# Substitutions in a minibinder against a Chryseobacterium tetratricopeptide repeat protein

An isoleucine touched by both helices of the binder marks the site studied here on a tetratricopeptide repeat protein from Chryseobacterium. The surrounding surface is mostly helical and mixes nonpolar, polar and acidic side chains.

Target sequence: MNNITKRLENIKKLQAKRWENEEENWDEISELLINELDEILLIESENTVALINLGAIYSDLGENEKAMYCLKQALNLGSEDKNLYINLAIVMVGLGMHAEEYHEYLEIAEDKEEDPLTFKAYFDPQSH

Starting minibinder, 63 residues: MLTKKELKKAVRKARRALRILIEERIEMRKQGVDDPELKEAIEKMIEAAEENYAALNEELRRS

Structure prediction before any mutation:
Amino acid sequence: MNNITKRLENIKKLQAKRWENEEENWDEISELLINELDEILLIESENTVALINLGAIYSDLGENEKAMYCLKQALNLGSEDKNLYINLAIVMVGLGMHAEEYHEYLEIAEDKEEDPLTFKAYFDPQSH
Amino acid sequence: MLTKKELKKAVRKARRALRILIEERIEMRKQGVDDPELKEAIEKMIEAAEENYAALNEELRRS
């Protein structure tokens, strides 16, 4: 458990670096993130933080069907993380789905807190 | 004419832009912002960002 949390913390730091250096390393760092998240899920298959973050990575890569699968698994496992709901809605937009299919998720997200280990979709280097 | 690499970059920028606007709307609603012109502006910006992101995703899928 503590080891998995430490790995998730390192994954979040690597995600931030991916956005800072995206011209040089986008594909390479994305592959590293996927591999680390997959290894975590081999150990804890129901880890909703890992599922949400993996879904966010696939969404960033345009792999929207894979993203949807990961995020739906986290939803079915009972995650109420703000980033889950926003990422679901964004993936649905990317799939060309109608607003009535994702609007509810955005409304739900308004009242949720984010898990400190899930990826923010918006990187702000001045956020603390 | 965008290369596939440039299109991938455009897609992720469009996703980031959409997320920023969604988070801004959430914050406006939490703070109780009631200005109808500002509320209409954010809704129009989100709709445009959604359309742009969906169109770029479709273009990337076809590339």

All structures and effects described here are predictions from a structural model, plausible but not verified by measurement. Each mutant carries one binder substitution and is compared with the parent, the best design up to that point.

## Arg15Tyr

Arg15, on binder helix 1, forms a salt bridge with target Asp60, hydrogen bonds to target Ser59 and Asn87, and lies against target Ile90. The binder carrying Arg15Tyr is predicted to fall far short of the parent in binding. The mutant cannot be placed reliably on the target, so its contacts are unknown. A neutral, rigid ring probably cannot replace a guanidinium group that serves several polar partners at once. Arg15 stays.

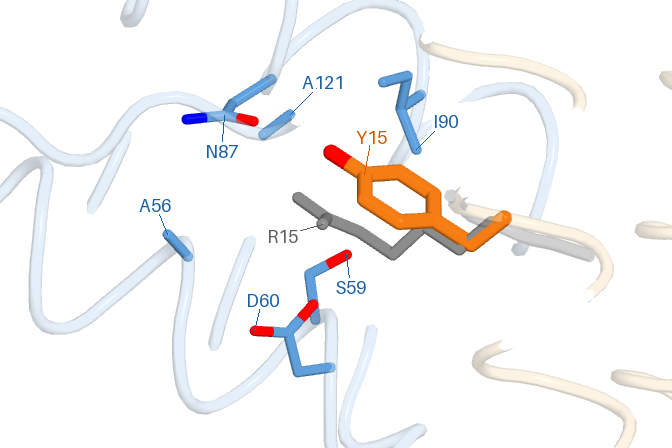
Arg15Tyr is laid onto the parent's pose near target Ser59, Asp60, Asn87 and Ile90, with the old side chain gray, the new one orange and target residues blue. The close-ups each come from a single predicted structure, whose polar contacts are dashed; a bond that most other predictions lack is treated as absent in the text.

## Lys9Glu

Lys9, on helix 1, forms a salt bridge with target Glu23. In the model, Lys9Glu renders the binder less sticky toward the target. Glu9 finds no lasting partner, and binder Asn57 loses its hydrogen bond to target Asn64, although binder Arg15 and Arg19 gain contacts. The missing charge pair may contribute to the decline in this parent, which is retained.

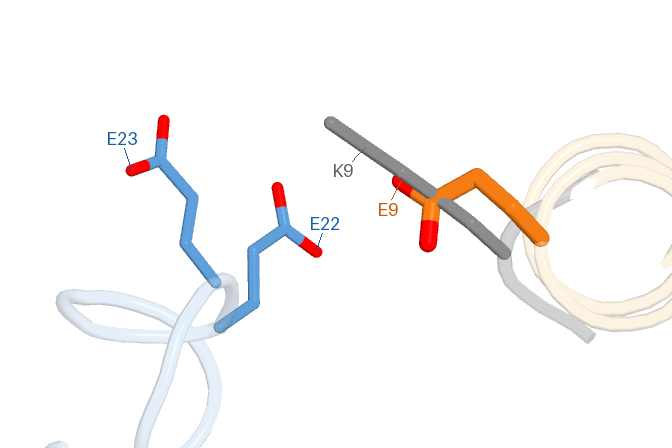
Lys9Glu is shown with target Glu22 and Glu23.

## Ile20Arg

Ile20, on helix 1, has no persistent contact with the target. With Ile20Arg, predicted binding deteriorates relative to the parent. Arg20 hydrogen bonds to target Ser127, and binder Arg16 gains salt bridges, but the hydrogen bonds from binder Arg19 to target Asn83 and from binder Asn57 to target Asn64 disappear. A long, charged side chain here may unsettle other polar contacts. Ile20 stays.

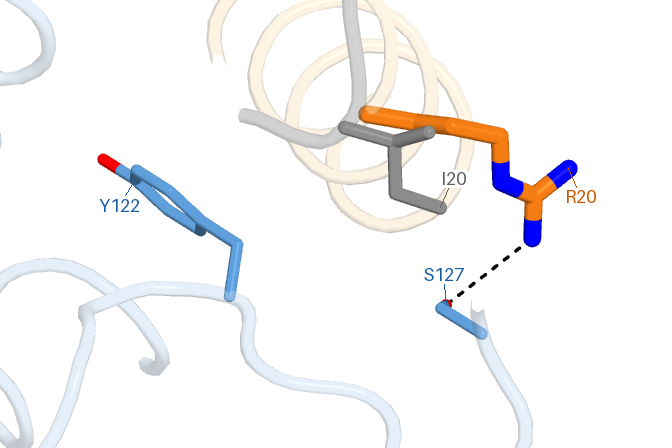
Ile20Arg is shown with target Tyr122 and Ser127.

## Ile26Ala

Ile26, on helix 1, rests against target Glu110. For Ile26Ala, computed binding is much lower. Ala26 still touches that glutamate, and the other changes are small shifts around binder Arg15, so the contacts do not explain the size of the loss. One possibility is that a methyl group buries too little surface. The substitution is dropped.

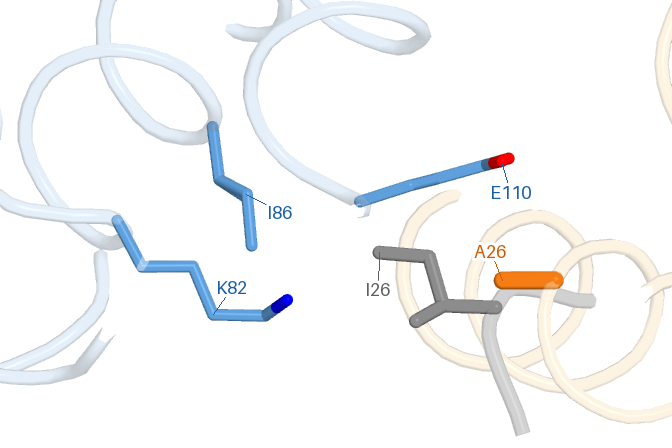
Ile26Ala is shown with target Lys82, Ile86 and Glu110.

## Arg12Leu

Arg12, on helix 1, forms a salt bridge with target Glu22 and lies against target Trp26. Arg12Leu is predicted to impair binding. Leu12 touches target Trp19, Trp26 and Asp60, but the salt bridge is gone, and binder Glu23 now sits near the like charge of target Glu114. Added contact with the tryptophans apparently does not repay the lost charge pair. Arg12 stays.

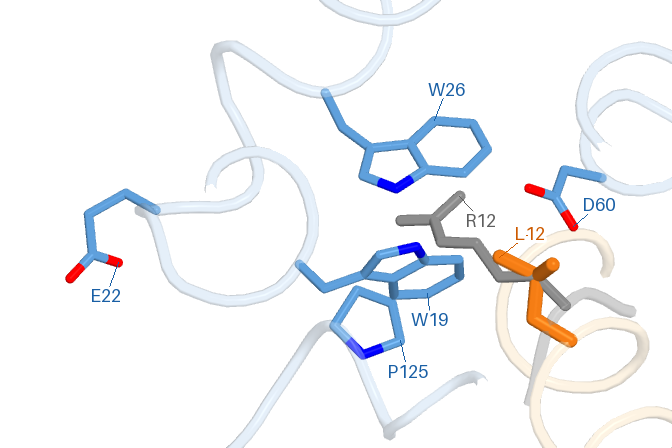
Arg12Leu is shown with target Trp19, Glu22, Trp26 and Asp60.

## Glu50Ala

Glu50, on binder helix 2, contacts target Val93 and Tyr102 and hydrogen bonds to the tyrosine. The binder carrying Glu50Ala underperforms the parent in modelled binding. Ala50 reaches only the valine. Farther along the helix, binder Tyr53 loses contact with target Ile90, and binder Asn57 with target Asn64 and Gly94. This suggests that the glutamate's hydrogen bond helps seat helix 2. The parent is kept.

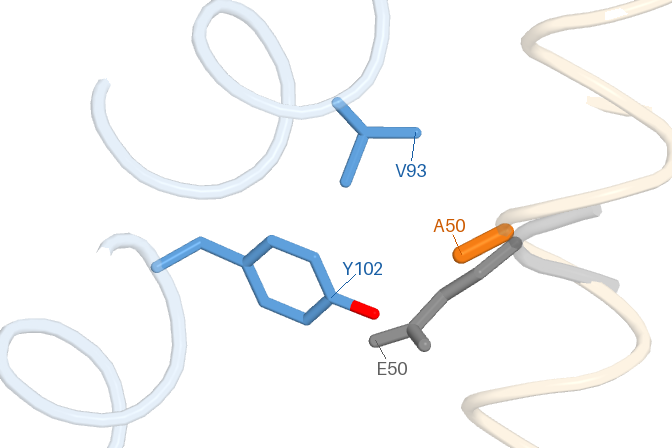
Glu50Ala is shown with target Val93 and Tyr102.

## Arg16Phe

Arg16, on helix 1, leans on target Trp19. Arg16Phe is expected to leave the binder less sticky toward the target. Phe16 keeps the tryptophan contact and adds one with target Tyr122, so the contacts alone do not account for the decline. A flexible cation may suit this spot better because target Glu22 and Asp124 are nearby. Arg16 stays.

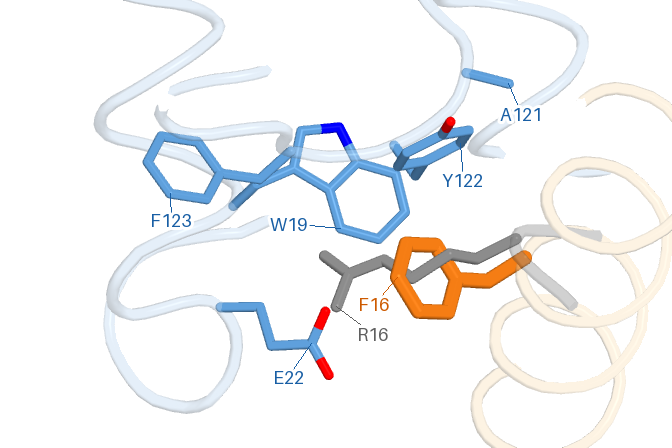
Arg16Phe is shown with target Trp19, Glu22 and Tyr122.

## Tyr53Phe

Tyr53, on helix 2, covers a nonpolar patch formed by target Ile90, Val93 and Gly94. With Tyr53Phe, predicted binding improves greatly relative to the parent. Phe53 covers the same patch, while binder Lys13 gains a salt bridge with target Glu22 and binder Arg61 a hydrogen bond to the backbone of target Gly94. The tyrosine hydroxyl has no hydrogen bond to the target, so removing it probably saves the cost of stripping water from an unpaired polar group. This mutant becomes the parent.

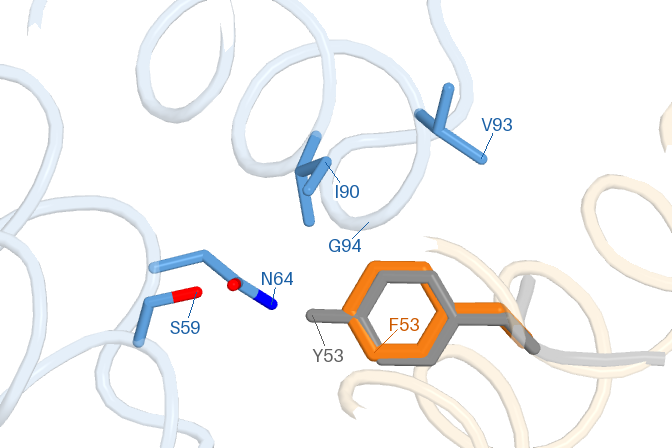
Tyr53Phe is shown with target Ile90, Val93 and Gly94.

## Phe53Leu

Phe53 spans target Ile90, Val93 and Gly94 in the new parent. For Phe53Leu, modelled binding is much lower. Leu53 touches only the valine. Binder Ile22 also loses contact with target Ile90, and binder Arg61 loses its hydrogen bond to the target backbone. Nonpolar character alone seems insufficient, and the patch probably needs the reach and flat face of a ring. Phe53 stays.

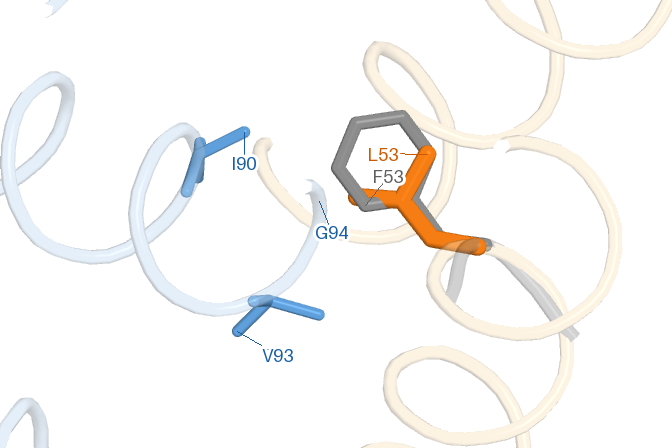
Phe53Leu is shown with target Ile90, Val93 and Gly94.

## Arg16Lys

In this parent, Arg16 contacts target Trp19, Tyr122 and Phe123 and hydrogen bonds to the tyrosine's backbone. Arg16Lys makes essentially no difference to predicted binding. Lys16 still touches the tryptophan and tyrosine but gives up the other interactions. Taken with Arg16Phe, this suggests that a flexible, positive side chain matters more than the guanidinium group itself. The parent is unchanged.

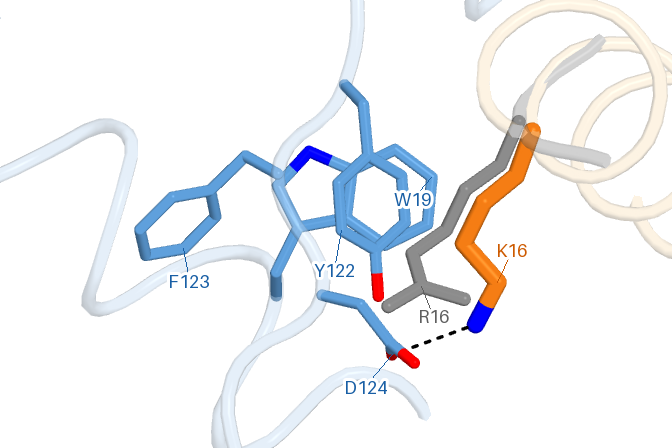
Arg16Lys is shown with target Trp19, Tyr122, Phe123 and Asp124.

## Glu50Arg

Glu50 still rests on target Val93 and hydrogen bonds to target Tyr102. The binder carrying Glu50Arg is predicted to bind far less well than the parent. No dependable bound arrangement emerges. Arginine is longer, oppositely charged and unable to accept a hydrogen bond through its side chain, so it may both remove the anchor lost in Glu50Ala and crowd the site. Glu50 stays.

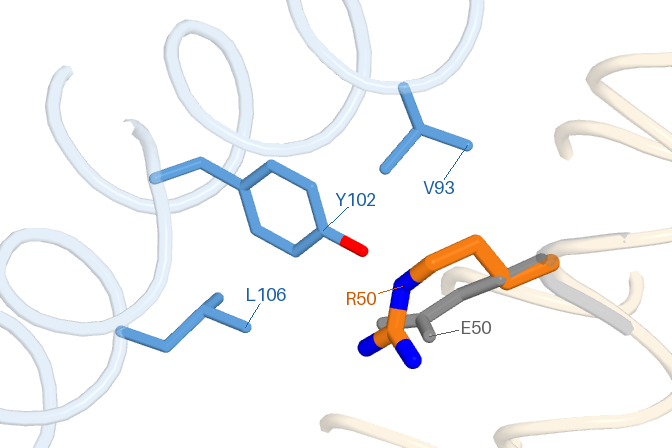
Glu50Arg is laid onto the parent's pose near target Val93, Tyr102 and Leu106.

## Arg19Phe

Arg19, on helix 1, hydrogen bonds to target Asn83 and Asn87 and lies against target Ile86, Ile90, Lys120 and Ala121. In the model, Arg19Phe renders the binder stickier toward the target. Phe19 gives up the hydrogen bonds, keeps the packing and also reaches target Tyr122. Binder Glu23 gains a salt bridge with target Lys120, and binder Arg15 a hydrogen bond to the backbone of target Ala56, while binder Arg12 leaves target Trp19. This largely nonpolar pocket between a helix and a loop probably suits a ring better than a partly buried charge. The mutant, which also carries Phe53, becomes the parent.

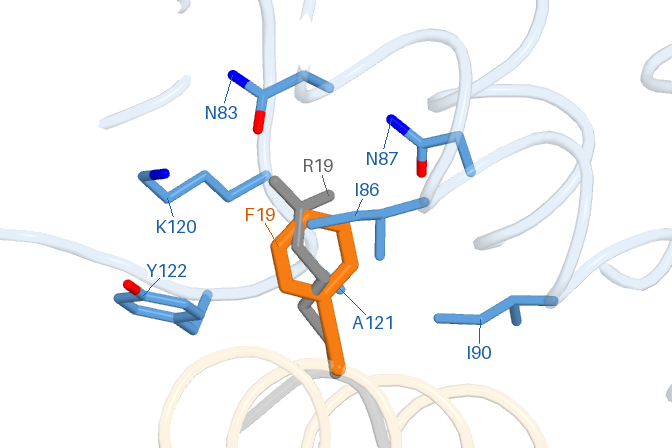
Arg19Phe is shown with target Asn83, Ile86, Asn87, Ile90, Lys120, Ala121 and Tyr122.

## Arg29Gln

Arg29, late in helix 1, forms a salt bridge with target Glu110. With Arg29Gln, computed binding remains about the same as the parent's. Gln29 makes no lasting target contact, but binder Ile26 gains contacts with target Ile86 and Ala109. Either this peripheral salt bridge is worth little or the new packing offsets its loss. The substitution is not carried forward.

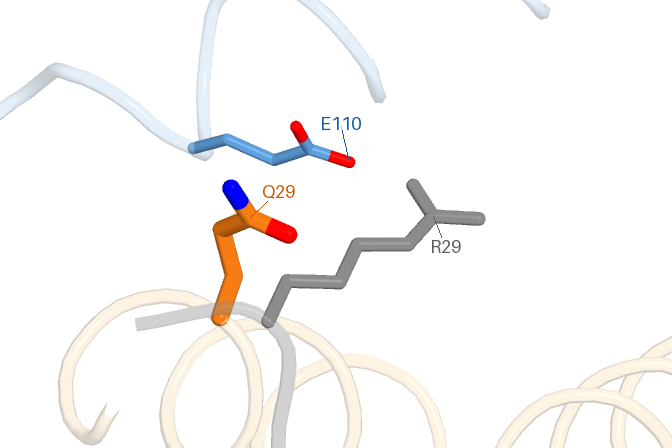
Arg29Gln is shown with target Glu110.

## Phe19Asp

Phe19 sits among target Ile86, Ile90, Lys120, Ala121 and Tyr122. For Phe19Asp, predicted binding is lower. Asp19 hydrogen bonds to the backbone of target Tyr122 but no longer reaches target Ile86 or Lys120, and binder Ile22 also parts from target Ile86. Both charged residues tried here trail phenylalanine, which suggests that the pocket rewards nonpolar bulk over hydrogen bonding. Phe19 stays.

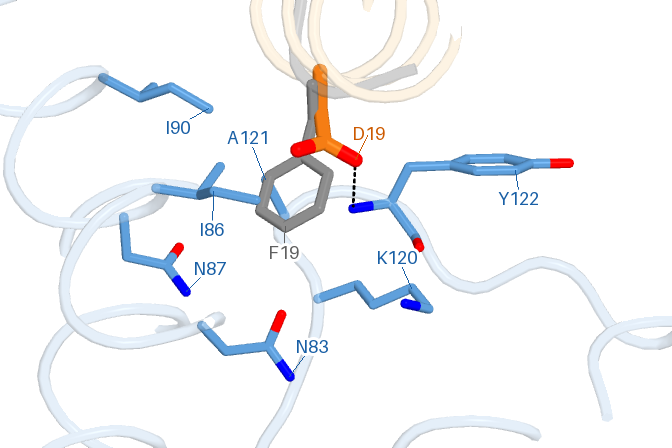
Phe19Asp is shown with target Ile86, Ile90, Lys120, Ala121 and Tyr122.

## Lys9Glu alongside Phe19 and Phe53

Lys9 retains its salt bridge with target Glu23 in the current parent. Here Lys9Glu is expected to make no real difference to binding. Glu9 sits close to the like charge of that glutamate, with no changes elsewhere. The contacts do not clearly explain the contrast with the starting design, though a better packed core may depend less on this outlying charge pair. Lys9 is kept.

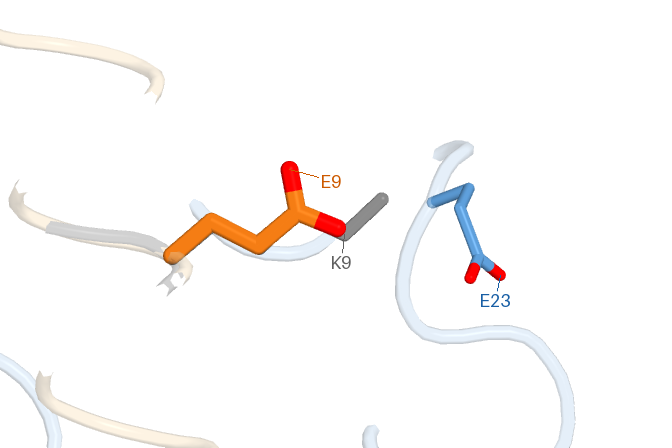
Lys9Glu is shown with target Glu23.

## Ile20Leu

Ile20 touches target Tyr122 in the current parent. The binder carrying Ile20Leu roughly matches the parent in modelled binding. Leu20 keeps the tyrosine contact, and binder Lys30 is no longer close to the like charge of target Lys82. Unlike arginine, leucine preserves size and nonpolar character, which probably explains the tolerance. The parent is retained.

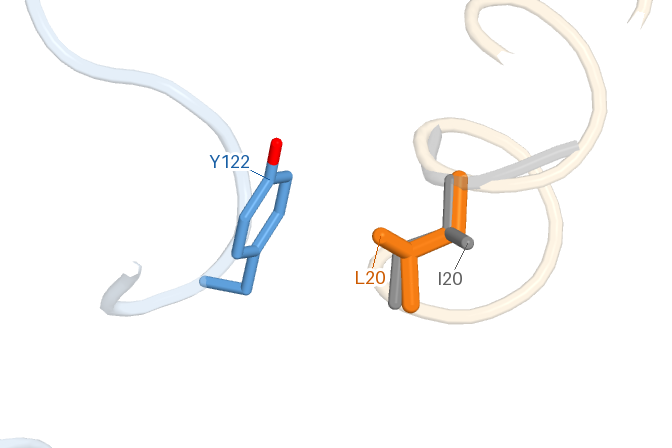
Ile20Leu is shown with target Tyr122.

## Leu60Tyr

Leu60, near the end of helix 2, only grazes target Gly62, a loop residue. Leu60Tyr is predicted to render the binder far less sticky toward the target. The mutant's position on the target is too uncertain to assign contacts. The larger ring may collide with the loop or disturb the binder's own packing. Leu60 stays.

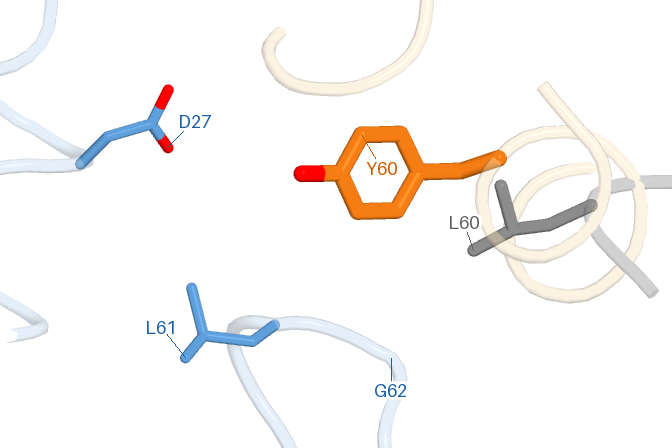
Leu60Tyr is laid onto the parent's pose near target Asp27, Leu61 and Gly62.

## The final design

The best design overall carries Arg19Phe and Tyr53Phe. Its predicted binding is far better than that of the starting design, and its interface is modelled with confidence.

Final sequence: MLTKKELKKAVRKARRALFILIEERIEMRKQGVDDPELKEAIEKMIEAAEENFAALNEELRRS

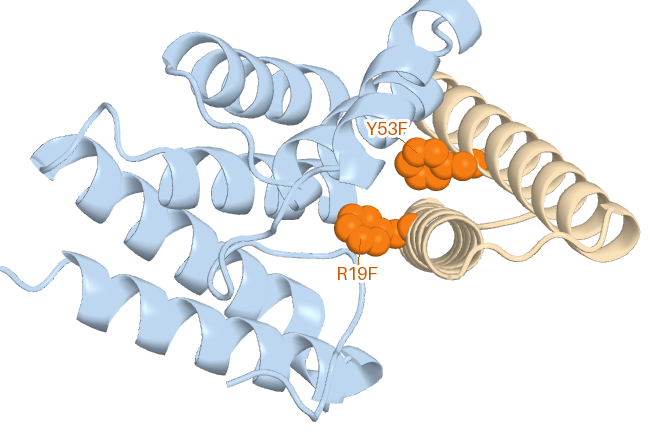
The whole final complex is shown with the target pale blue, the binder pale orange, and the side chains of binder Phe19 and Phe53 as orange spheres.

## What this target wants from a binder

The predictions favor a nonpolar core around target Ile90, with phenylalanine at binder positions 19 and 53. They also favor isoleucine over alanine at position 26. Around the core, they favor specific polar partners: binder Arg15 for target Asp60 and Asn87, binder Glu50 for target Tyr102, and binder Arg12 for target Glu22.

Other binder positions appear more permissive. Position 16 accepts arginine or lysine, position 20 isoleucine or leucine, and position 29 arginine or glutamine. Lysine is the safer choice at position 9, since glutamate is tolerated in the final design but not in the starting one.

The predictions disfavor a charged residue at binder position 19, a hydroxyl or a smaller aliphatic side chain at 53, alanine or arginine at 50, leucine at 12 and arginine at 20. Aromatic rings are favored only where the target offers a suitable nonpolar surface, and phenylalanine at 16 and tyrosine at 15 or 60 are all predicted to weaken binding.